The target is molybdopterin converting factor subunit 1 from Pseudomonadota, a small sulfur carrier in molybdenum cofactor biosynthesis. Its binding site is a largely hydrophobic patch of beta strands, bordered by loops that carry charged side chains.

Target sequence: MVKLMYFAQLAETLDCTSEQVTLPVSVGNVSQLVDWLGRREDACWKALAGDKVAVMVNRQPSGPETAIKDGDEIAFIPERLK

The starting design was a helical minibinder of 94 residues: SNSSSFDFKAAEKELDKVEKDDEKFLDVVADIIFAVIRSKEESKDARKAAKKAAKILTKKIKKLKKEGKEKSSKYQNFKNSLSFLKKTKYLKNQ

Structure prediction before any mutation:
């Protein structure tokens, strides 16, 4: 299982501050996680795919190819133009 | 500006300006959290910004708890943000 946290206006957009999920075997990195979350019925989850959303894995900066494993903490933080 | 460097002094001042606007306040806090985690070197300005954000968050959490709003998403957003700040190199409880 992994812990997902949504910061600032993302939490309000998604009506969710945090959750724990069991990842499908098809989700092994950040890009795949974002895509999987964006397939939820509520279209608000597609906001996580925006180019202004920073993703951290275990409190470290990450990229689309960053691996995700059981026990990881994933944080989604809106990144403004700075 | 499209600068990639983060101005912690400006962010600290902005926290004061937006303290009464919870949405803008949380945006500035998220900027500070992200910048602190990405910074490789300790900074006096980063420490001050992180400490001020944590102080204001604590005050807002206490107010919402007193109002019985502990289950609101705003309360949880404040709690999560404070938890992240407290685990940074500037505020880690020792």
């Amino acid at each position: 299982m992994v812990k997902l946290m949504y910061f600032a206006q993302l939490a309000e957009t998604l009506d969710c501050t945090s959750e724990q999920v069991t990842l499908p075997v098809s989700v092994g990195n950040v890009s795949q996680l974002v895509d999987w979350l964006g397939r939820r019925e509520d279209a608000c989850w597609k906001a996580l795919a925006g180019d202004k959303v920073a993703v951290m894995v275990n409190r470290q900066p990450s990229g689309p190819e960053t691996a995700i494993k059981d026990g990881d903490e994933i944080a989604f933080i809106p990144e403004r133009l700075k | 500006s499209n600068s990639s460097s983060f101005d912690f002094k400006a962010a600290e001042k902005e926290l004061d300006k937006v303290e009464k606007d919870d949405e803008k306040f949380l945006d500035v806090v998220a900027d500070i959290i992200f910048a602190v985690i990405r910074s490789k070197e300790e900074s006096k300005d980063a420490r001050k910004a992180a400490k001020k954000a944590a102080k204001i968050l604590t005050k807002k959490i206490k107010k919402l708890k007193k109002e019985g709003k502990e289950k609101s998403s705003k309360y949880q957003n404040f709690k999560n943000s404070l938890s992240f700040l407290k685990k940074t190199k500037y505020l880690k409880n020792q």

All complexes described here were modeled, and all binding outcomes were predicted from those models rather than measured.

The binder initially met the target with its second and fourth helices. On helix 2, Ile33, Phe34 and Ile37 covered a surface that included the target's Phe7, Ala54, Met56 and Pro61. Binder Asp27 and Asp31 formed salt bridges with target Arg80, and binder Arg38 paired with target Glu79. On helix 4, Asn80 and Phe84 lay against the target's Met5 and Phe7. Each design was made from the best one so far, called the template, and compared with it.

The first design, I33Q, was predicted to weaken binding. In helix 2 of the template, Ile33 rested against the target's Phe7. With glutamine there, the binder could not be placed reliably on the target. The loss of a hydrophobic contact may have been responsible, but there was no dependable structure to show it. The edit was dropped.

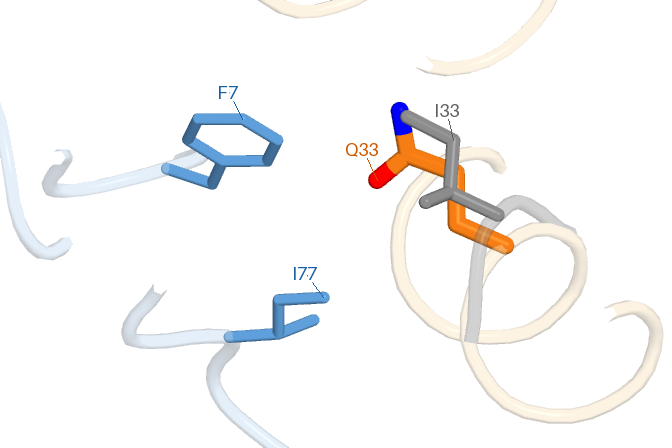
Binder edit I33Q beside target Phe7 and Ile77, with the old side chain in gray, the new one in orange and target residues in blue. The close-ups each come from a single predicted structure, whose polar contacts are dashed; the text follows the consensus of the predictions, so the two can differ.

Q76T and N80H together left predicted affinity about the same. Both helix 4 positions kept their partners: Thr76 touched the target's Thr17, and His80 covered its Met5 and Phe7. The hydrogen bond from binder Asn80 to the Thr17 backbone disappeared, with no evident net cost for the pair. The template was unchanged.

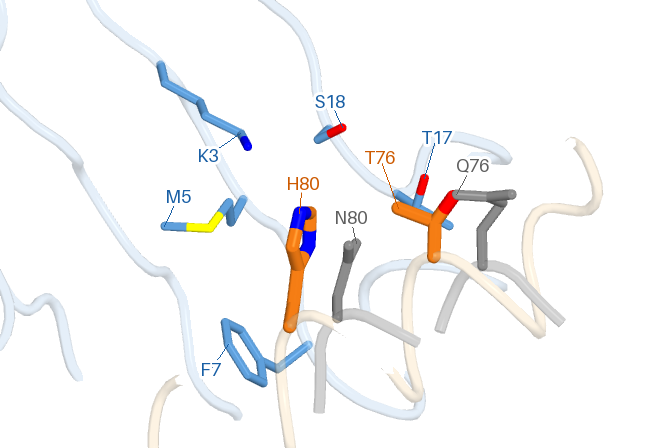
Edits Q76T and N80H, with target Lys3, Met5, Phe7, Thr17 and Ser18.

A design carrying S1L and K87L was predicted to bind worse and was set aside. Ser1, at the binder's tip, had no lasting contact, while Lys87 in helix 4 leaned on the target's Arg59 despite their shared positive charge. The variant had no reliable binding position. The interface edit seems the likelier cause, although neither was tested alone.

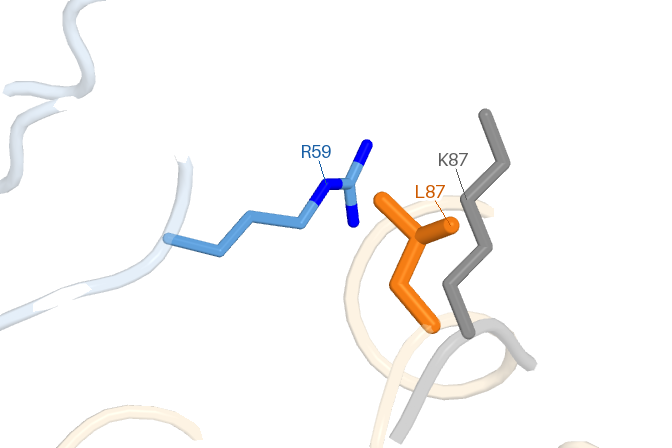
Edit K87L near target Arg59, with the variant laid onto the template's pose.

E12S was computed to be neutral and was not kept. Neither glutamate nor serine at this helix 1 position made a persistent contact with the target, which fits the lack of effect.

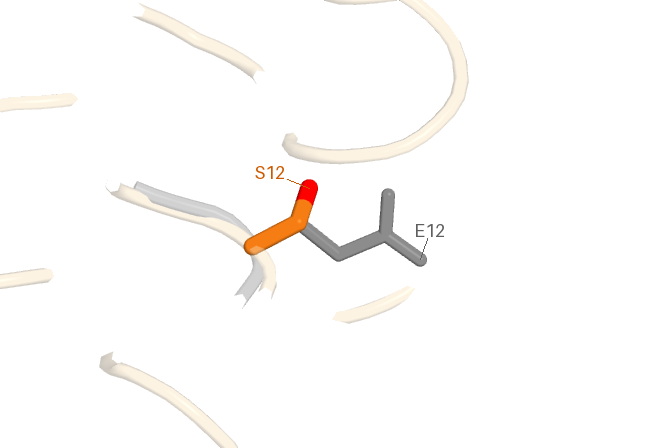
Edit E12S, with no target residue close enough to be drawn.

F34H was predicted to strengthen binding. The binder's Phe34 had rested on target Ala54, Met56 and Glu79. Histidine kept those contacts and added a hydrogen bond to Glu79. Nearby, binder Ile37 reached target Gln60, while binder Arg38 lost its salt bridge to Glu79. A smaller, more polar ring may have suited this boundary between hydrophobic and charged surface. This design became the template.

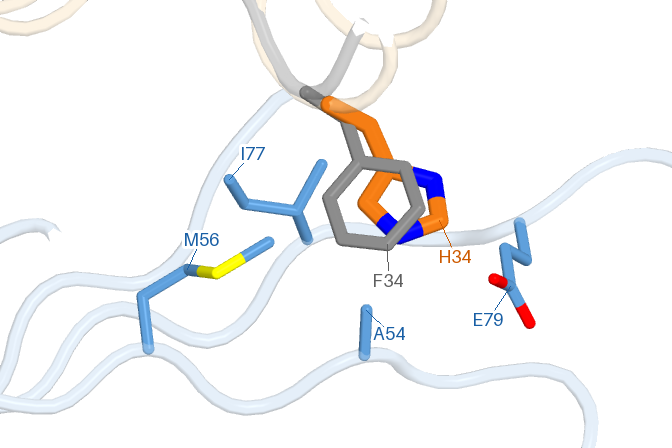
Edit F34H among target Ala54, Met56, Ile77 and Glu79.

With E23D, predicted affinity hardly moved. The binder's Glu23, in helix 2, sat near the target's Glu12, and the shorter aspartate preserved that pairing of negative charges. Binder Ile37 picked up a contact with target Arg59, to no apparent benefit, and the edit was not adopted.

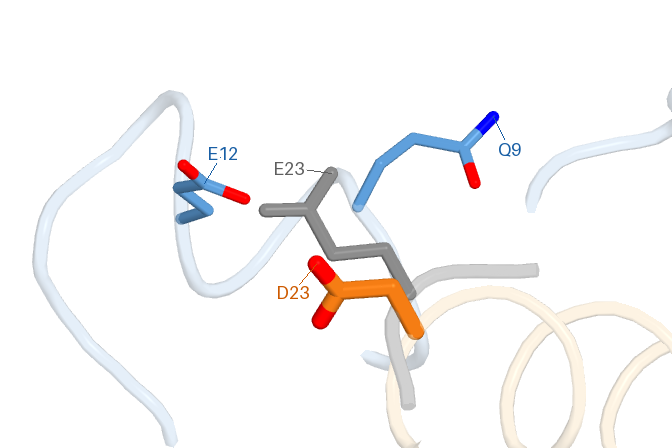
Edit E23D near target Gln9 and Glu12.

S4V was expected to make little difference to affinity. In the binder's N-terminal loop, valine found no more of a steady partner on the target than serine had. The template kept Ser4.

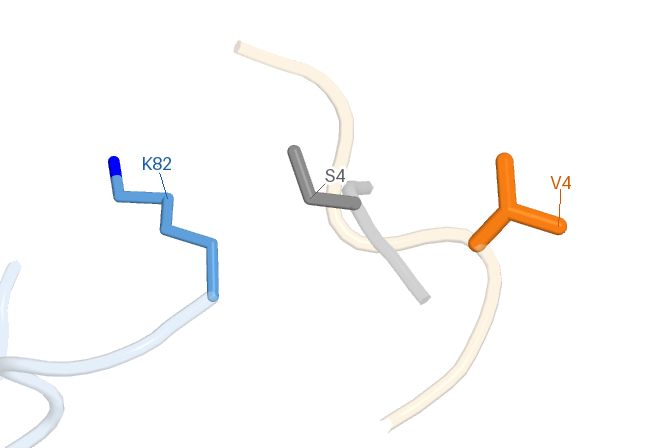
Edit S4V, shown with target Lys82.

Combining L26K with A30L was computed to be strongly unfavorable. On helix 2, Leu26 had grazed the target's Ala8, and Ala30 had grazed its Ala8 and Ile77. After the edits, no trustworthy arrangement of the complex emerged. A new charge beside nonpolar surface, extra bulk in a narrow space, or both could have been responsible. Both edits were discarded.

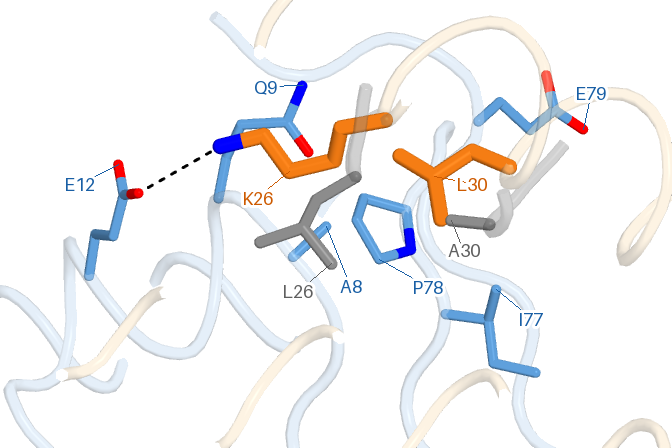
Edits L26K and A30L, with target Ala8, Gln9, Glu12, Ile77, Pro78 and Glu79.

I33Q, now made on the His34 template, was expected to enhance affinity. Where isoleucine had touched the target's Phe7, glutamine reached both Phe7 and Ile77. Helix 4 adjusted too: Phe84 traded target Met5 for Ile77, and Lys87 gained a salt bridge with target Glu73. The edit was carried forward. Only F34H distinguished this template from the one on which I33Q had been unfavorable, so the predicted value of the edit depended on its neighbor.

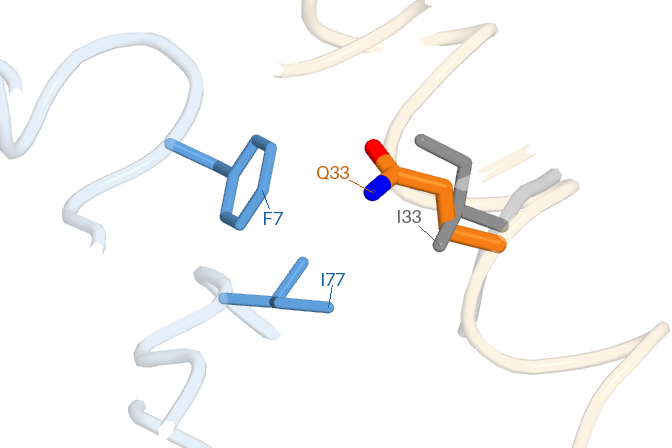
Edit I33Q next to target Phe7 and Ile77.

Predicted affinity rose with E23S and I37A, and both entered the template. Binder Glu23 had only brushed target Gln9, and serine made no regular contact. Binder Ile37 had spread across target Met56, Arg59, Gln60 and Pro61, whereas alanine touched just Met56. Meanwhile, binder Asn80 gained contact with target Met5. Less bulk against the target's loop may have let the helices settle, and removing an acid near target Glu12 may also have helped, but the two effects were not separated.

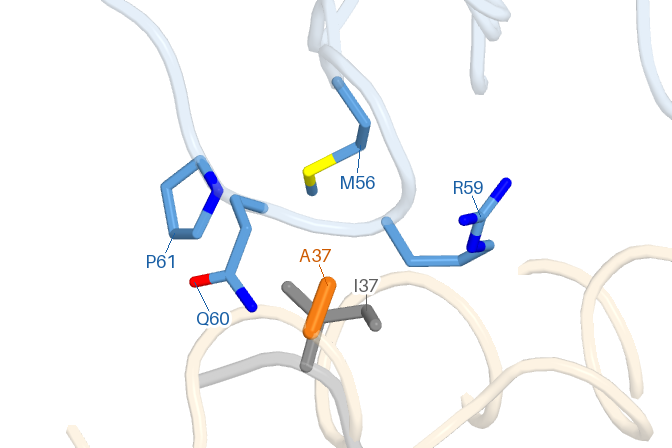
Edit I37A facing target Met56, Arg59, Gln60 and Pro61.

H34I was computed to be favorable and was retained. Isoleucine gave up histidine's hydrogen bond to target Glu79, but it stayed against Met56 and Glu79 and also covered the target's Ala54 and Ile77. Binder Arg38 recovered its salt bridge with Glu79. Farther away, binder Leu26 settled on target Ala8, and binder Asn77 hydrogen bonded to that residue's backbone. A branched aliphatic side chain probably fitted the hydrophobic patch better while leaving Glu79 free for Arg38.

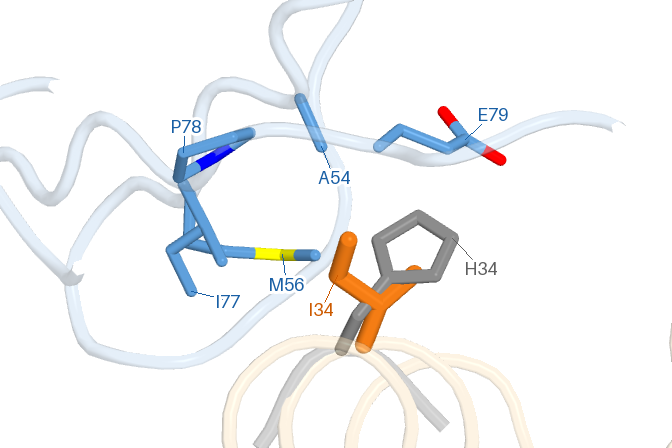
Edit H34I, with target Ala54, Met56, Ile77, Pro78 and Glu79.

The design with A37G and T88S was predicted to bind better and became the template. Binder Ala37 had rested on target Met56, while glycine only skimmed that residue and the adjoining loop. Ser88, in a binder loop, came lightly against target Arg59, where threonine had made no steady contact. Binder Asp27 regained its salt bridge to target Arg80, and binder Asn80 its contact with target Met5, although the Asn77 hydrogen bond was lost. Glycine usually costs helix stability, so a closer fit may have compensated, but neither edit can take the credit alone.

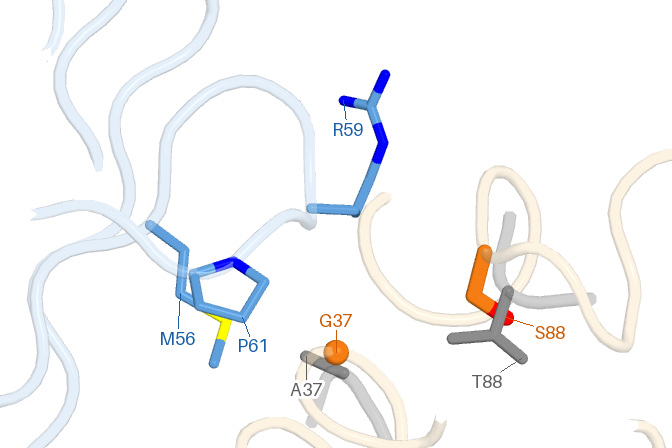
Edits A37G and T88S near target Met56, Arg59 and Pro61.

I34Y was predicted to weaken binding sharply, and isoleucine stayed. Tyrosine touched the same target residues and added a hydrogen bond to Glu79. However, binder Arg38 lost its salt bridge to Glu79, and binder Ser81 lost contact with target Phe7. The large ring may have disturbed the seating of both helices, at a cost that a hydrogen bond could not repay.

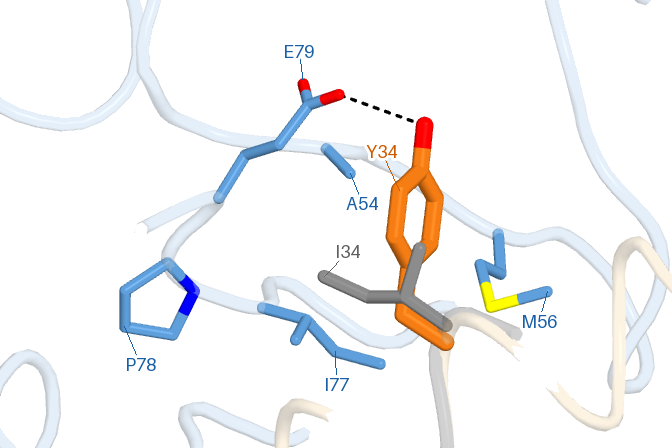
Edit I34Y among target Ala54, Met56, Ile77, Pro78 and Glu79.

V28E left predicted binding essentially unchanged and was not kept. Val28, on helix 2, had been at the edge of contact with the target's Arg80, and glutamate formed a salt bridge to it. Since binder Asp27 and Asp31 already engaged that arginine, another acid may have had little to add.

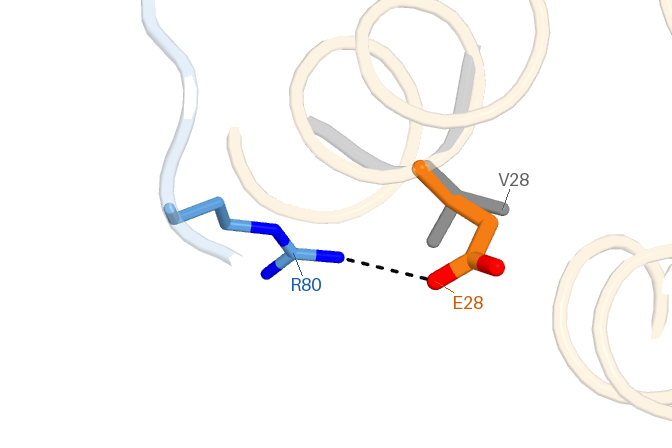
Edit V28E beside target Arg80.

Predicted affinity fell steeply with F84V. From helix 4, the Phe84 ring had spanned the target's Phe7, Met56, Arg59, Ala75 and Ile77. Valine reached only Met5 and Phe7, probably leaving much of the hydrophobic strand surface uncovered. A new contact between binder Asp31 and target Leu81 did not make up for it, and the template kept phenylalanine.

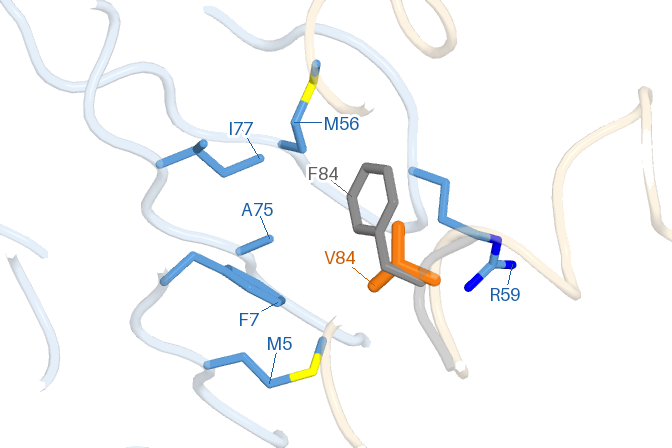
Edit F84V, with target Met5, Phe7, Met56, Arg59, Ala75 and Ile77.

I34H paired with N80L was expected to reduce affinity greatly. His34 lacked isoleucine's contact with target Met56 and this time made no hydrogen bond to Glu79. Leu80 still covered target Met5 and Phe7, but its side chain could not bond to the Thr17 backbone. Binder Arg38 also let go of target Pro61 and Glu79, and binder Ser81 of Phe7. Histidine had already ranked below isoleucine, so the share due to N80L is uncertain. Neither edit was adopted.

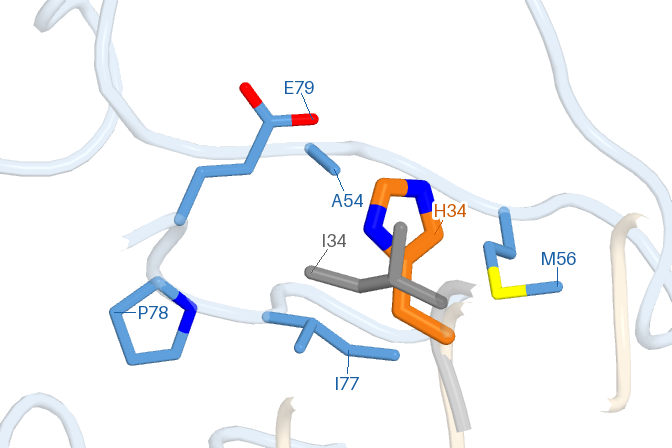
Edit I34H facing target Ala54, Met56, Ile77, Pro78 and Glu79.

A30K was computed to be highly unfavorable and was rejected. The binder's Ala30 had made only light contact with target Ala8, Ile77 and Pro78. Lysine pressed against them and hydrogen bonded to the Pro78 backbone, but it also brought a positive charge close to target Arg80. Binder Asp27 lost its hold on that arginine, and binder Ser81 parted from target Phe7. Crowding and repulsion plausibly outweighed the added contacts.

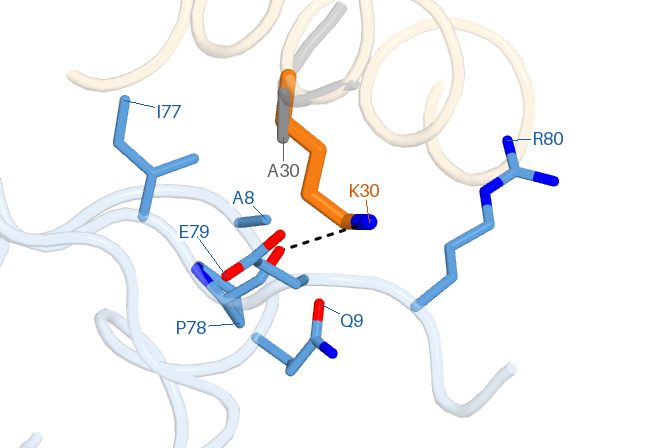
Edit A30K, with target Ala8, Gln9, Ile77, Pro78, Glu79 and Arg80.

The D31H design was predicted to bind far worse. Histidine lay against the target's Leu81 instead of forming aspartate's salt bridge with Arg80. Binder Asp27 lost Arg80 as well, and binder Asn80 left target Met5. This suggests that Asp31 helped hold a wider network in place, and it remained in the template.

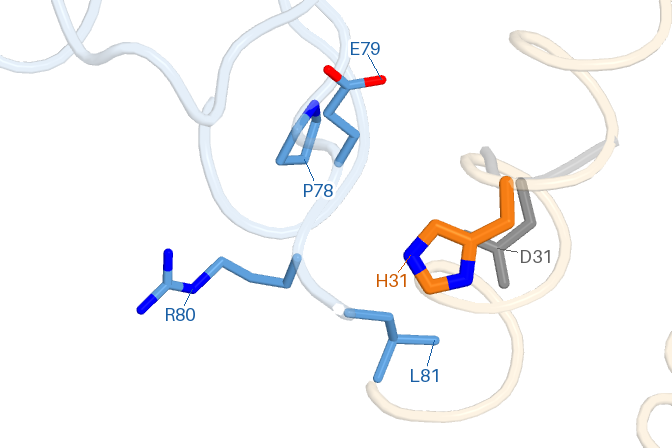
Edit D31H near target Pro78, Glu79, Arg80 and Leu81.

V28Q had no appreciable effect on predicted affinity and was not carried forward. Like valine, glutamine only just reached the target's Arg80. Nonpolar, acidic and neutral polar side chains had thus all fared alike at this binder position.

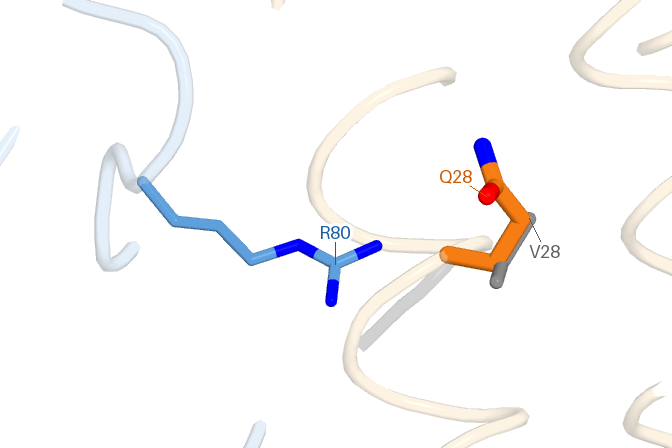
Edit V28Q beside target Arg80.

The best design overall was the template established by A37G and T88S. It differed from the start by E23S, I33Q, F34I, I37G and T88S, was predicted to bind far better, and had a confidently modeled interface.

Final sequence: SNSSSFDFKAAEKELDKVEKDDSKFLDVVADIQIAVGRSKEESKDARKAAKKAAKILTKKIKKLKKEGKEKSSKYQNFKNSLSFLKKSKYLKNQ

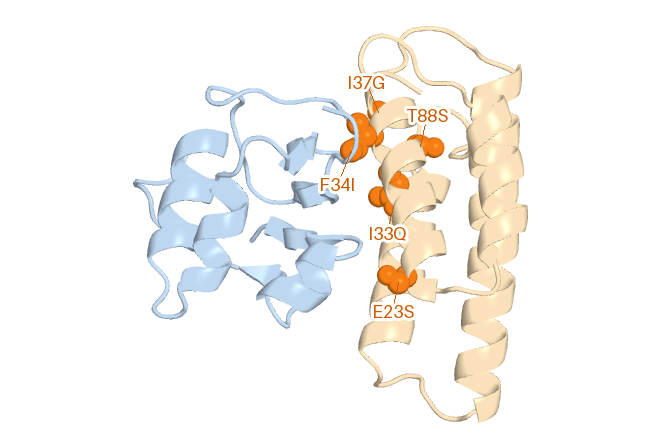
The whole final complex, with the target in pale blue, the binder in pale orange and the side chains that differ from the start as orange spheres.

Against this target, the predictions favor a binder that covers the hydrophobic strands with side chains of well-matched size. Binder position 84 calls for a broad hydrophobic group such as phenylalanine, spanning target Phe7, Met56, Ala75 and Ile77. Position 34 did best with isoleucine, which covered target Ala54, Met56 and Ile77. Small residues are favored at positions 30 and 37, although position 37 was only ever edited alongside another. Glutamine suited position 33 once the neighboring phenylalanine had been replaced.

Around that core, the models favor acids at binder positions 27 and 31 facing target Arg80, with the direct evidence coming from position 31. The best design also paired binder Arg38 with target Glu79, binder Lys87 with target Glu73, and binder Asn80 with the backbone of target Thr17, though none of these was tested in isolation. Binder positions 4, 12 and 28 were indifferent to the edits tried. The predictions argue against a large aromatic ring at 34, a small side chain at 84, a long or positively charged one at 30, and removal of the acid at 31, even when such an edit adds a contact of its own.